Editing a nanobody against a Rhizobiaceae response regulatory domain

The target is a response regulatory domain-containing protein from Rhizobiaceae.

Target sequence: MTYKILIVEDQLLIALHIEDAVMALGHDVVGIAANSQDAMKYAQDCEIALVDVQLQDGITGPTIGAALAQSGATVLFMTANPDLLGEGVPGTLGVISKPIFDLELVGAIQFAADLRSGGDALAPERFKRFEN

Starting nanobody, numbered sequentially rather than by an antibody scheme: EVQLVESGGGLVQAGGSLRLSCAASGFTVSTSAMTWYRQAPGKEREWVAAISASGRTHYADSVKGRFTISRDNSKNTVYLQMNSLKPEDTAVYYCNVLAGLRGEPLSFYWGQGTQVTVSS

Structure prediction before any mutation:
């Protein structure tokens, strides 16, 4: 299955690295957004969202993630600041803390895709699932 | 040790061209995403152009159609070809890479910068 993936990340080199991993797995990148205004343009168009907590417009990642999940996206967080998510964000999958190894990045993307496909899904060891 | 050394800056008249080089050591440019940034006096550093590990290129709107990022894997070097230069392109230009040491998580590395001055 090819999924439409949104990258919400304000550090461009990190966003491009994620983009390379997404496309290598056979998925589409619908956009790279660095703030909430740009991210929400894709709310009706993304199936999976990879979201950082701290962005150009502050600690807006949790709100973005919740809104995208409400619109039907499978949302996971990739952030240096996982504590800002507390016990989790309703409707979202969970978080993996930065810095991320390449295998963990690939594994997290594959996990989100497998869950959407209804298959068996294995999260990376450092991925913390939220209870929802 | 990752090192980035920018060169090719200088003084040029408006409408002219310069080619910046970012020579890399300690990692392979073909496996890393790299970005050119610039910082004008009194302004924040802004990105200009980027090349992904797979070779996809991205440009800021202010330089689209005038600047071209490229790389030469045999020289382990990334270039910024700057055409149709304007006085507002005057800045210190930096290259930046996201690279991994010894199989560790990726980290950012910066060069020291090269000055570009565009006279009217």
């Amino acid at each position: 299955m090819t999924y439409k993936i949104l990258i919400v990340e304000d550090q461009l080199l990190i966003a491009l690295h994620i983009e390379d991993a997404v496309m290598a797995l056979g998925h589409d990148v619908v956009g790279i957004a660095a703030n909430s205004q740009d991210a929400m343009k894709y709310a009706q168009d993304c199936e999976i969202a990879l979201v950082d907590v701290q962005l150009q417009d502050g600690i807006t990642g949790p709100t973005i993630g919740a809104a995208l999940a409400q619109s039907g996206a499978t949302v996971l967080f990739m952030t240096a600041n996982p504590d800002l998510l507390g016990e989790g964000v309703p409707g979202t999958l969970g978080v993996i803390s930065k810095p991320i190894f390449d295998l963990e990045l690939v594994g997290a993307i594959q996990f989100a895709a497998d869950l959407r496909s209804g298959g068996d899904a294995l999260a990376p060891e450092r991925f913390k699932r939220f209870e929802n | 040790e990752v090192q980035l050394v920018e060169s090719g800056g200088g003084l040029v008249q408006a409408g002219g061209s310069l080619r910046l080089s970012c020579a890399a050591s300690g990692f392979t440019v073909s496996t890393s995403a790299m970005t050119w940034y610039r910082q004008a006096p009194g302004k924040e550093r802004e990105w200009v152009a980027a090349i992904s590990a797979s070779g996809r290129t991205h440009y800021a709107d202010s330089v689209k159609g005038r600047f071209t990022i490229s790389r030469d894997n045999s020289k382990n070097t990334v270039y910024l070809q700057m055409n149709s230069l304007k006085p507002e392109d005057t800045a210190v230009y930096y290259c930046n890479v996201l690279a991994g040491l010894r199989g560790e998580p990726l980290s950012f590395y910066w060069g020291q910068g090269t000055q570009v001055t565009v006279s009217s």

Every structure and binding outcome here is computed, and none has been measured in an experiment.

Mutant 1 makes A50P and L98Q in the starting nanobody, the first baseline. In CDR2, A50 grazes target L12 and L16; in CDR3, L98 rests against target L13, I14 and H17. What happens?

Prediction: The mutant ranks about the same, so the baseline stays. P50 fits more closely against L12 and L16, while Q98 keeps L13 and I14 but loses H17. Other contacts fade, including binder R56's salt bridge to target E19, so gains and losses may cancel.

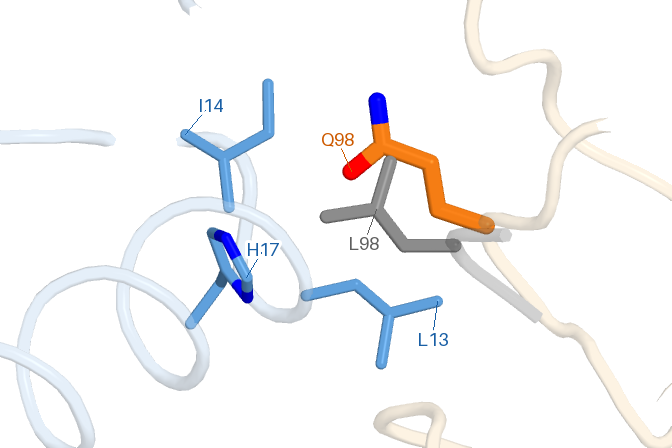
L98Q beside target L13, I14 and H17, with the old side chain gray, the new one orange and target residues blue. Only one of the repeated predictions is pictured each time, with dashes for its possible hydrogen bonds; only those that persist from model to model count as bonds in the text.

Mutant 2 combines M34L, A53H and E104V. M34 in CDR1 brushes target L13, the A53 backbone in CDR2 hydrogen-bonds to target D20, and binder E104 in CDR3 skims target F101. How does it rank?

Prediction: It ranks far worse, with no reliable binding pose. Histidine may crowd the backbone's approach to D20, though the other edits could contribute.

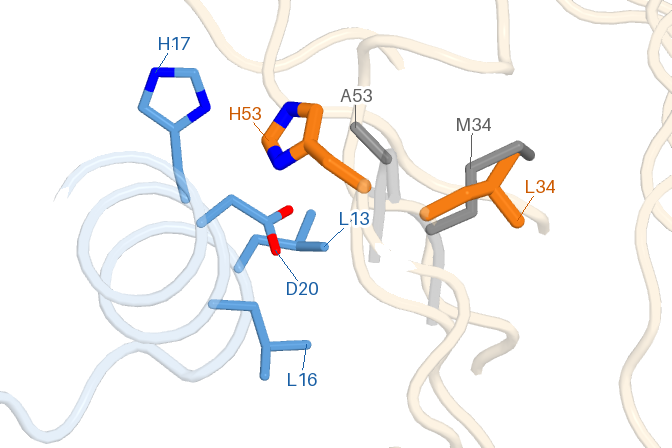
A53H and M34L with target L13, L16, H17 and D20.

Mutant 3 pairs A33Y with L98P. A33 in CDR1 touches target L16, and L98 covers target L13, I14 and H17. What follows?

Prediction: Predicted affinity falls sharply, and no dependable complex emerges. Tyrosine may be too large against the target helix, and proline could distort CDR3.

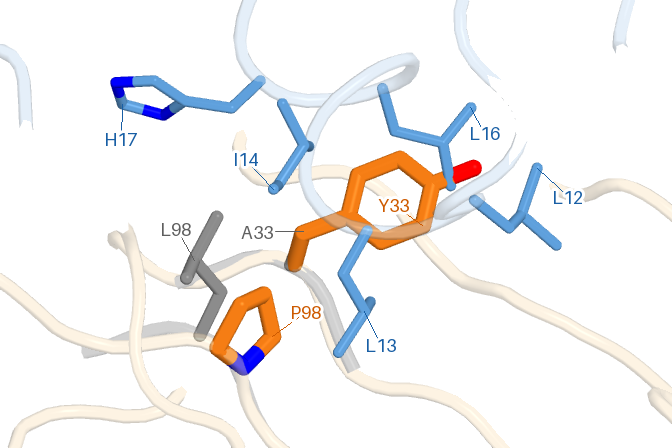
A33Y and L98P, laid onto the baseline pose, near target L12, L13, I14, L16 and H17.

Mutant 4 carries T28P, E104G and F108E. T28 in CDR1 has no lasting target contact, binder E104 skims target F101, and F108 in CDR3 lies against target Q11, L13 and I14. Does the ranking move?

Prediction: It holds roughly level, and the edits are dropped. P28 and G104 make no stable contact, E108 only grazes L13, and binder L98 loses H17. The contacts do not explain why these losses cost so little.

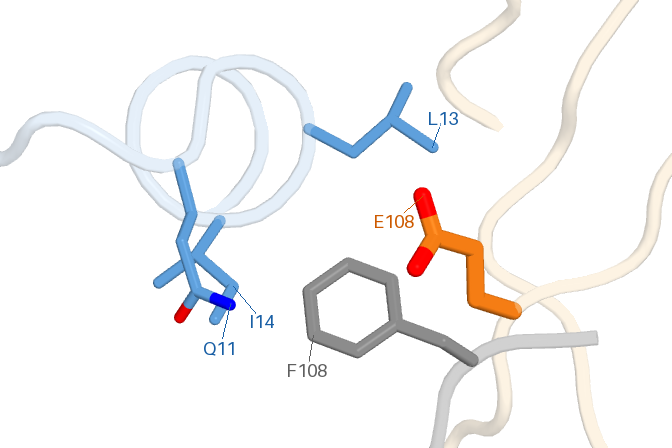
F108E beside target Q11, L13 and I14.

Mutant 5 introduces A53S and V97I. The A53 backbone bonds to target D20, while V97 in CDR3 just reaches target L13. What do these edits do?

Prediction: The mutant ranks worse, and its pose is uncertain. As in mutant 2, a larger residue at 53 may disturb the D20 bond, but neither mutant isolates that position.

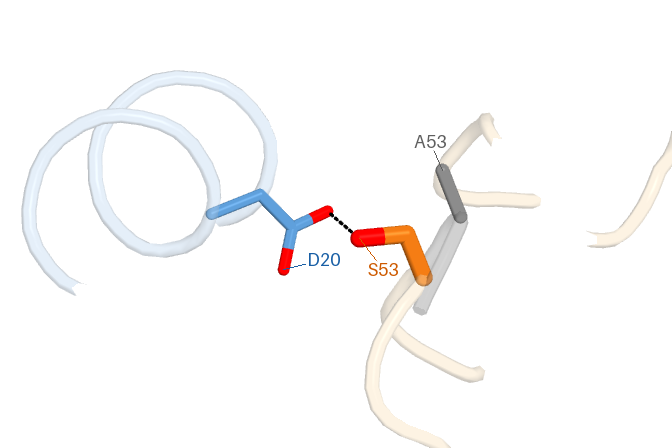
A53S next to target D20.

Mutant 6 makes A50Y and P105Y. A50 lightly touches target L12 and L16, and P105 in CDR3 sits against target P99 and F101. How does the interface respond?

Prediction: The modelled interface deteriorates severely, leaving no trustworthy pose. Either site may lack room for an aromatic ring.

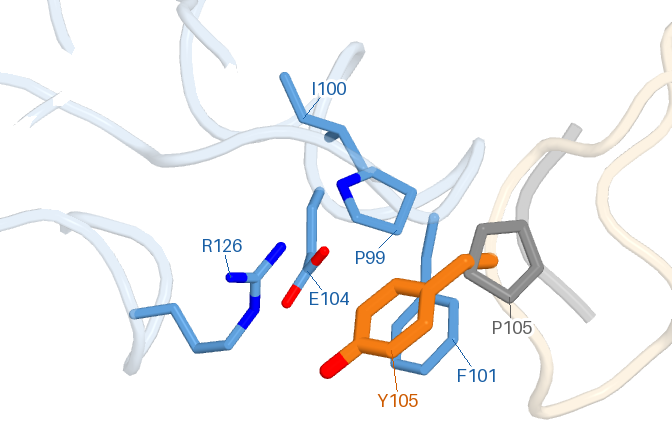
P105Y among target P99, I100, F101, E104 and R126.

Mutant 7 joins A33P to P105K. A33 meets target L16, and P105 meets target P99 and F101. What is the outcome?

Prediction: Predicted affinity rises, making this the new baseline. P33 reaches L13, L16 and H17, and binder T35 gains target L12, while K105 retains only P99. Proline's compact nonpolar ring probably fills space against the helix, although the edits are not tested separately.

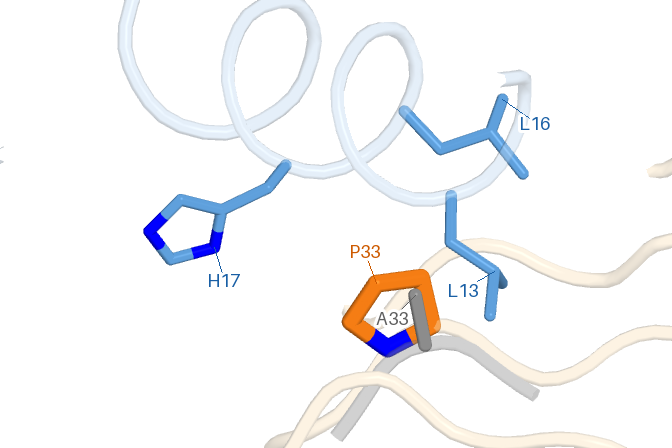
A33P against target L13, L16 and H17.

Mutant 8 applies L98Y and F108Y. Both old residues cover target L13 and I14, with L98 also reaching H17 and F108 reaching Q11. Where does it rank?

Prediction: It ranks worse than the baseline. Y108 hydrogen-bonds to Q11 but loses I14, Y98 loses H17, and binder P33 slips off L13. The polar bond apparently cannot repay the poorer fit.

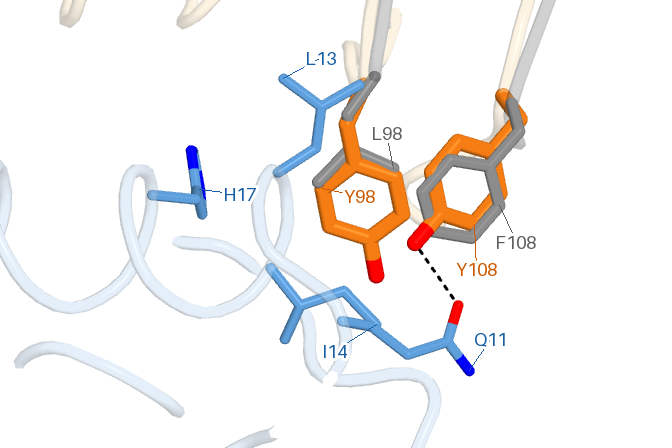
F108Y and L98Y with target Q11, L13, I14 and H17.

Mutant 9 edits CDR3 with G100S, K105P and L106P. G100 has no persistent target contact, K105 touches target P99, and L106 touches target H17. What results?

Prediction: The modelled interface improves, and all three edits enter the baseline. S100 hydrogen-bonds to target D102, the restored P105 regains F101, and P106 keeps H17, though binder T35 loses L12. The new bond and a stiffer loop may both help.

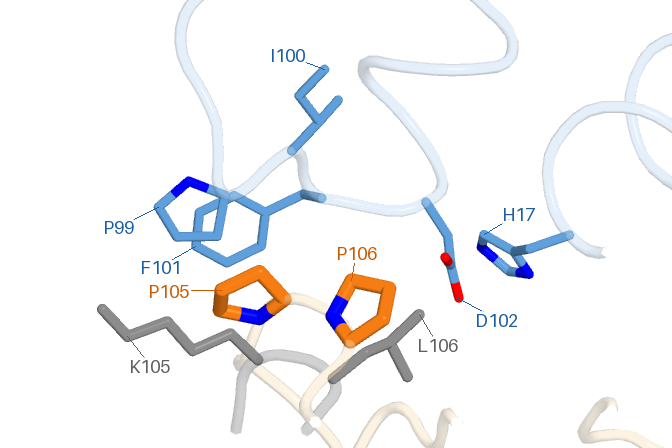
K105P and L106P near target H17, P99, I100, F101 and D102.

Mutant 10 brings in P33R, T35M and S54K. In CDR1, P33 contacts target L13 and H17, and T35 contacts L13; in CDR2, S54 hydrogen-bonds to target D20. How does it fare?

Prediction: Predicted affinity decreases steeply, with no credible pose. Positive charges might seem suited to the nearby acids, but these long side chains probably crowd the helix.

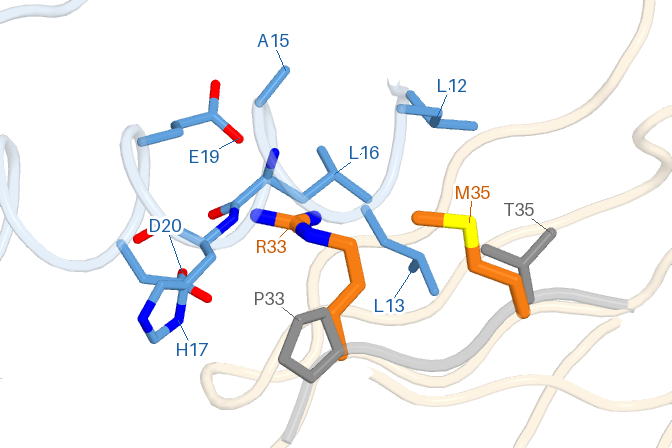
P33R and T35M, laid onto the baseline pose, by target L12, L13, A15, L16, H17, E19 and D20.

Mutant 11 combines S52Y, S54I and S100N. S52 and S54 in CDR2 hydrogen-bond to target D20, and S100 to target D102. What is the effect?

Prediction: The mutant ranks far worse and cannot be placed with confidence. Bulky replacements for the CDR2 serines probably deprive D20 of close polar partners; the role of N100 is unclear.

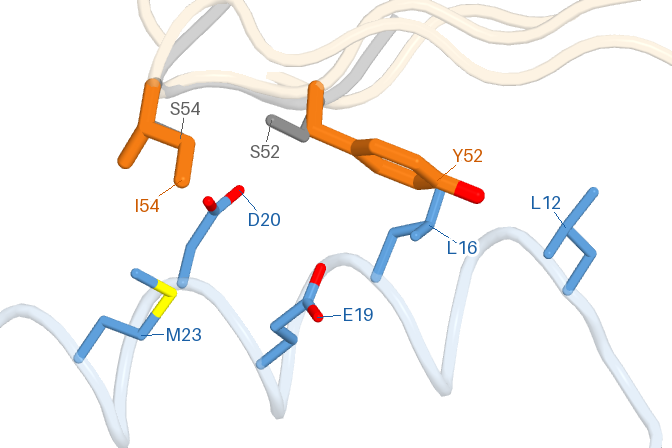
S52Y and S54I, laid onto the baseline pose, with target L12, L16, E19, D20 and M23.

Mutant 12 has T35Y, L98V and G103S. T35 touches target L13, L98 spans target L13, I14 and H17, and G103 in CDR3 brushes target F101. What should be expected?

Prediction: Predicted affinity falls a long way, and the pose is unresolved. Tyrosine may overfill the space by L13, while valine may have too little reach, but the cause is uncertain.

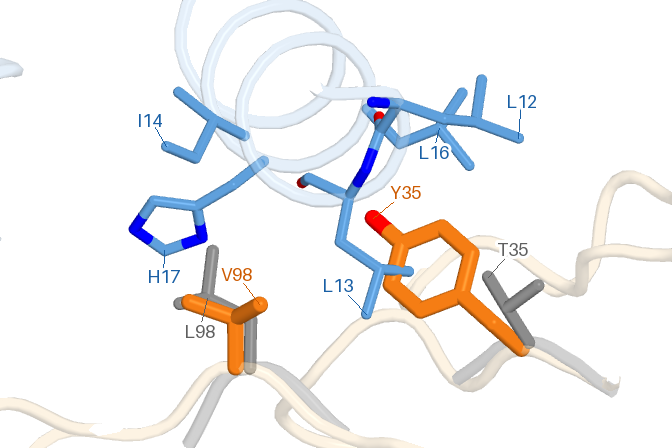
L98V and T35Y, laid onto the baseline pose, beside target L12, L13, I14, L16 and H17.

Mutant 13 makes S52V and E104M. S52 hydrogen-bonds to target D20, and binder E104 skims target F101. How do the edits play out?

Prediction: The modelled interface deteriorates greatly. V52 presses against L16 and D20 without a hydrogen bond, and M104 still only skims F101. Binder A53 loses its bond to D20, S100 its bond to D102, and N96 its contact with L13. A nonpolar group against the aspartate is the likely problem.

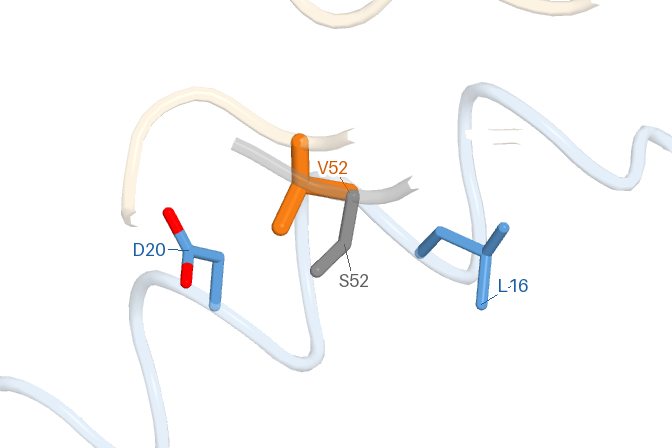
S52V beside target L16 and D20.

Mutant 14 pairs R56L with P105T. R56 in CDR2 forms a salt bridge with target E19 and lies along M23; P105 touches target P99 and F101. What changes?

Prediction: Predicted affinity decreases. L56 touches E19 without balancing its charge, and T105 keeps only P99. Binder H58 gains a hydrogen bond to E19, but S100 loses D102 and P106 loses H17. The missing salt bridge may contribute, although mutant 1 loses it and holds level.

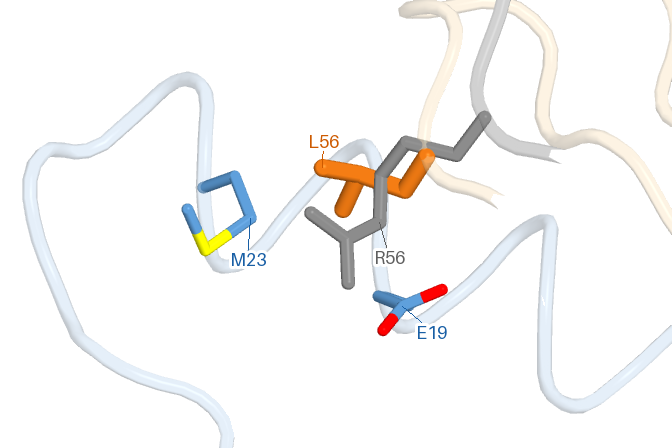
R56L with target E19 and M23.

Mutant 15 carries T57I, P106L and F108E. T57 in CDR2 makes no consistent target contact, P106 meets target H17, and F108 covers target L13 and I14. How does it compare?

Prediction: It ranks worse. I57 stays out of contact, L106 keeps H17, and E108 retains only L13. Binder H58 bonds to E19, while S100 loses D102. Since mutant 4 tolerates F108E, a looser CDR3 without P106 may matter here.

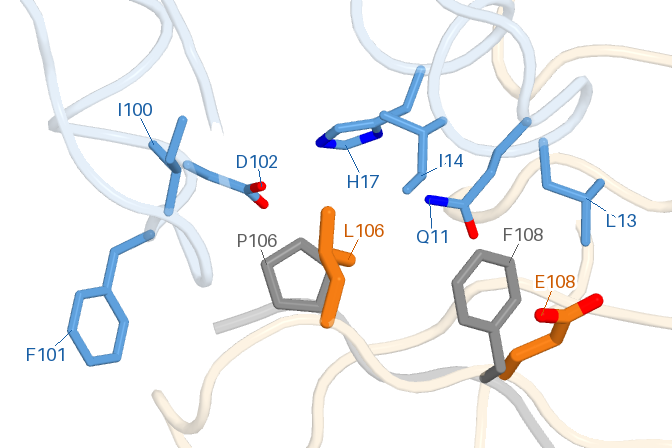
P106L and F108E near target Q11, L13, I14, H17, I100, F101 and D102.

Mutant 16 introduces R56H and S100V. R56 pairs with target E19 and touches M23, while S100 hydrogen-bonds to target D102. What happens to the ranking?

Prediction: The mutant ranks worse. H56 keeps M23 but loses the salt bridge, and V100 merely grazes H17 and D102. Both target acids lose a partner, which probably explains the decline.

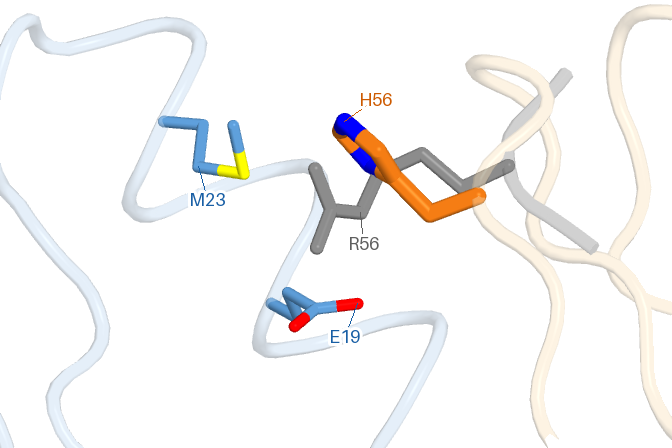
R56H beside target E19 and M23.

Mutant 17 edits CDR2 with S54G and H58Y. S54 hydrogen-bonds to target D20, and H58 rests against target L16. What is the result?

Prediction: Predicted affinity increases, and this becomes the baseline. G54 bonds to D20 through its backbone, and binder A53 nestles closer to D20. Y58 keeps L16 and adds a hydrogen bond to E19. Glycine may let the loop settle, while tyrosine suits neighboring nonpolar and acidic residues; either or both could account for the gain.

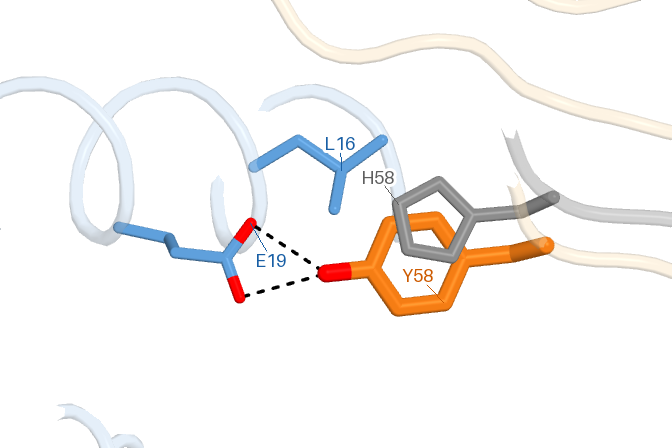
H58Y with target L16 and E19.

Mutant 18 makes R56Y and Y58F. R56 forms a salt bridge with target E19 and touches M23; Y58 hydrogen-bonds to E19 and touches L16. Where does this leave the design?

Prediction: It ranks far worse, with no convincing pose. Removing arginine's charge and the hydroxyl at 58 probably leaves E19 poorly matched.

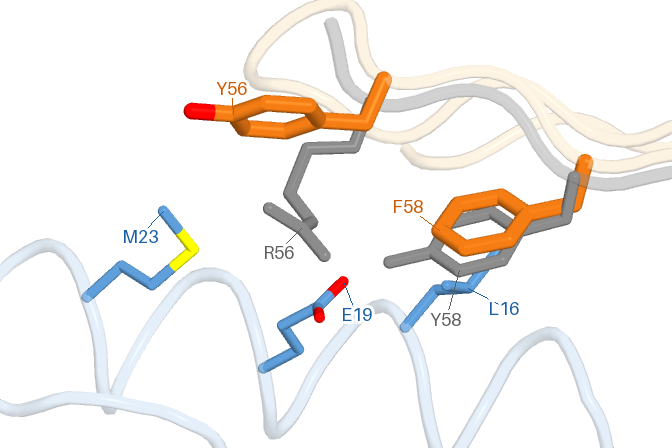
Y58F and R56Y near target L16, E19 and M23.

The best design overall is mutant 17, which carries A33P, S54G, H58Y, G100S and L106P. It ranks far better than the start, and its interface is predicted with confidence.

Final sequence: EVQLVESGGGLVQAGGSLRLSCAASGFTVSTSPMTWYRQAPGKEREWVAAISAGGRTYYADSVKGRFTISRDNSKNTVYLQMNSLKPEDTAVYYCNVLASLRGEPPSFYWGQGTQVTVSS

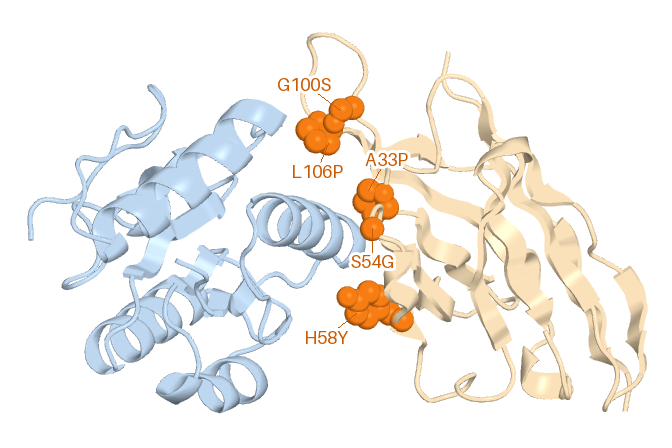
The final complex, with the target pale blue, the binder pale orange and side chains that differ from the start as orange spheres.

The predictions favor close-fitting cover for target L12, L13, I14, L16 and H17, supplied by binder P33, T35, framework W47, Y58, N96, L98, P106 and F108. Binder P105 extends that cover to target P99 and F101. The target's acids favor polar partners: backbone hydrogen bonds from small residues at 53 and 54 for D20, arginine at 56 and tyrosine at 58 for E19, and serine at 100 for D102.

They disfavor bulky residues at binder positions 33, 35, 50 and 52 to 54, a nonpolar replacement for S52, and edits that strip E19 or D102 of partners. Because every mutant combines edits, these are patterns across designs rather than proven effects of single residues.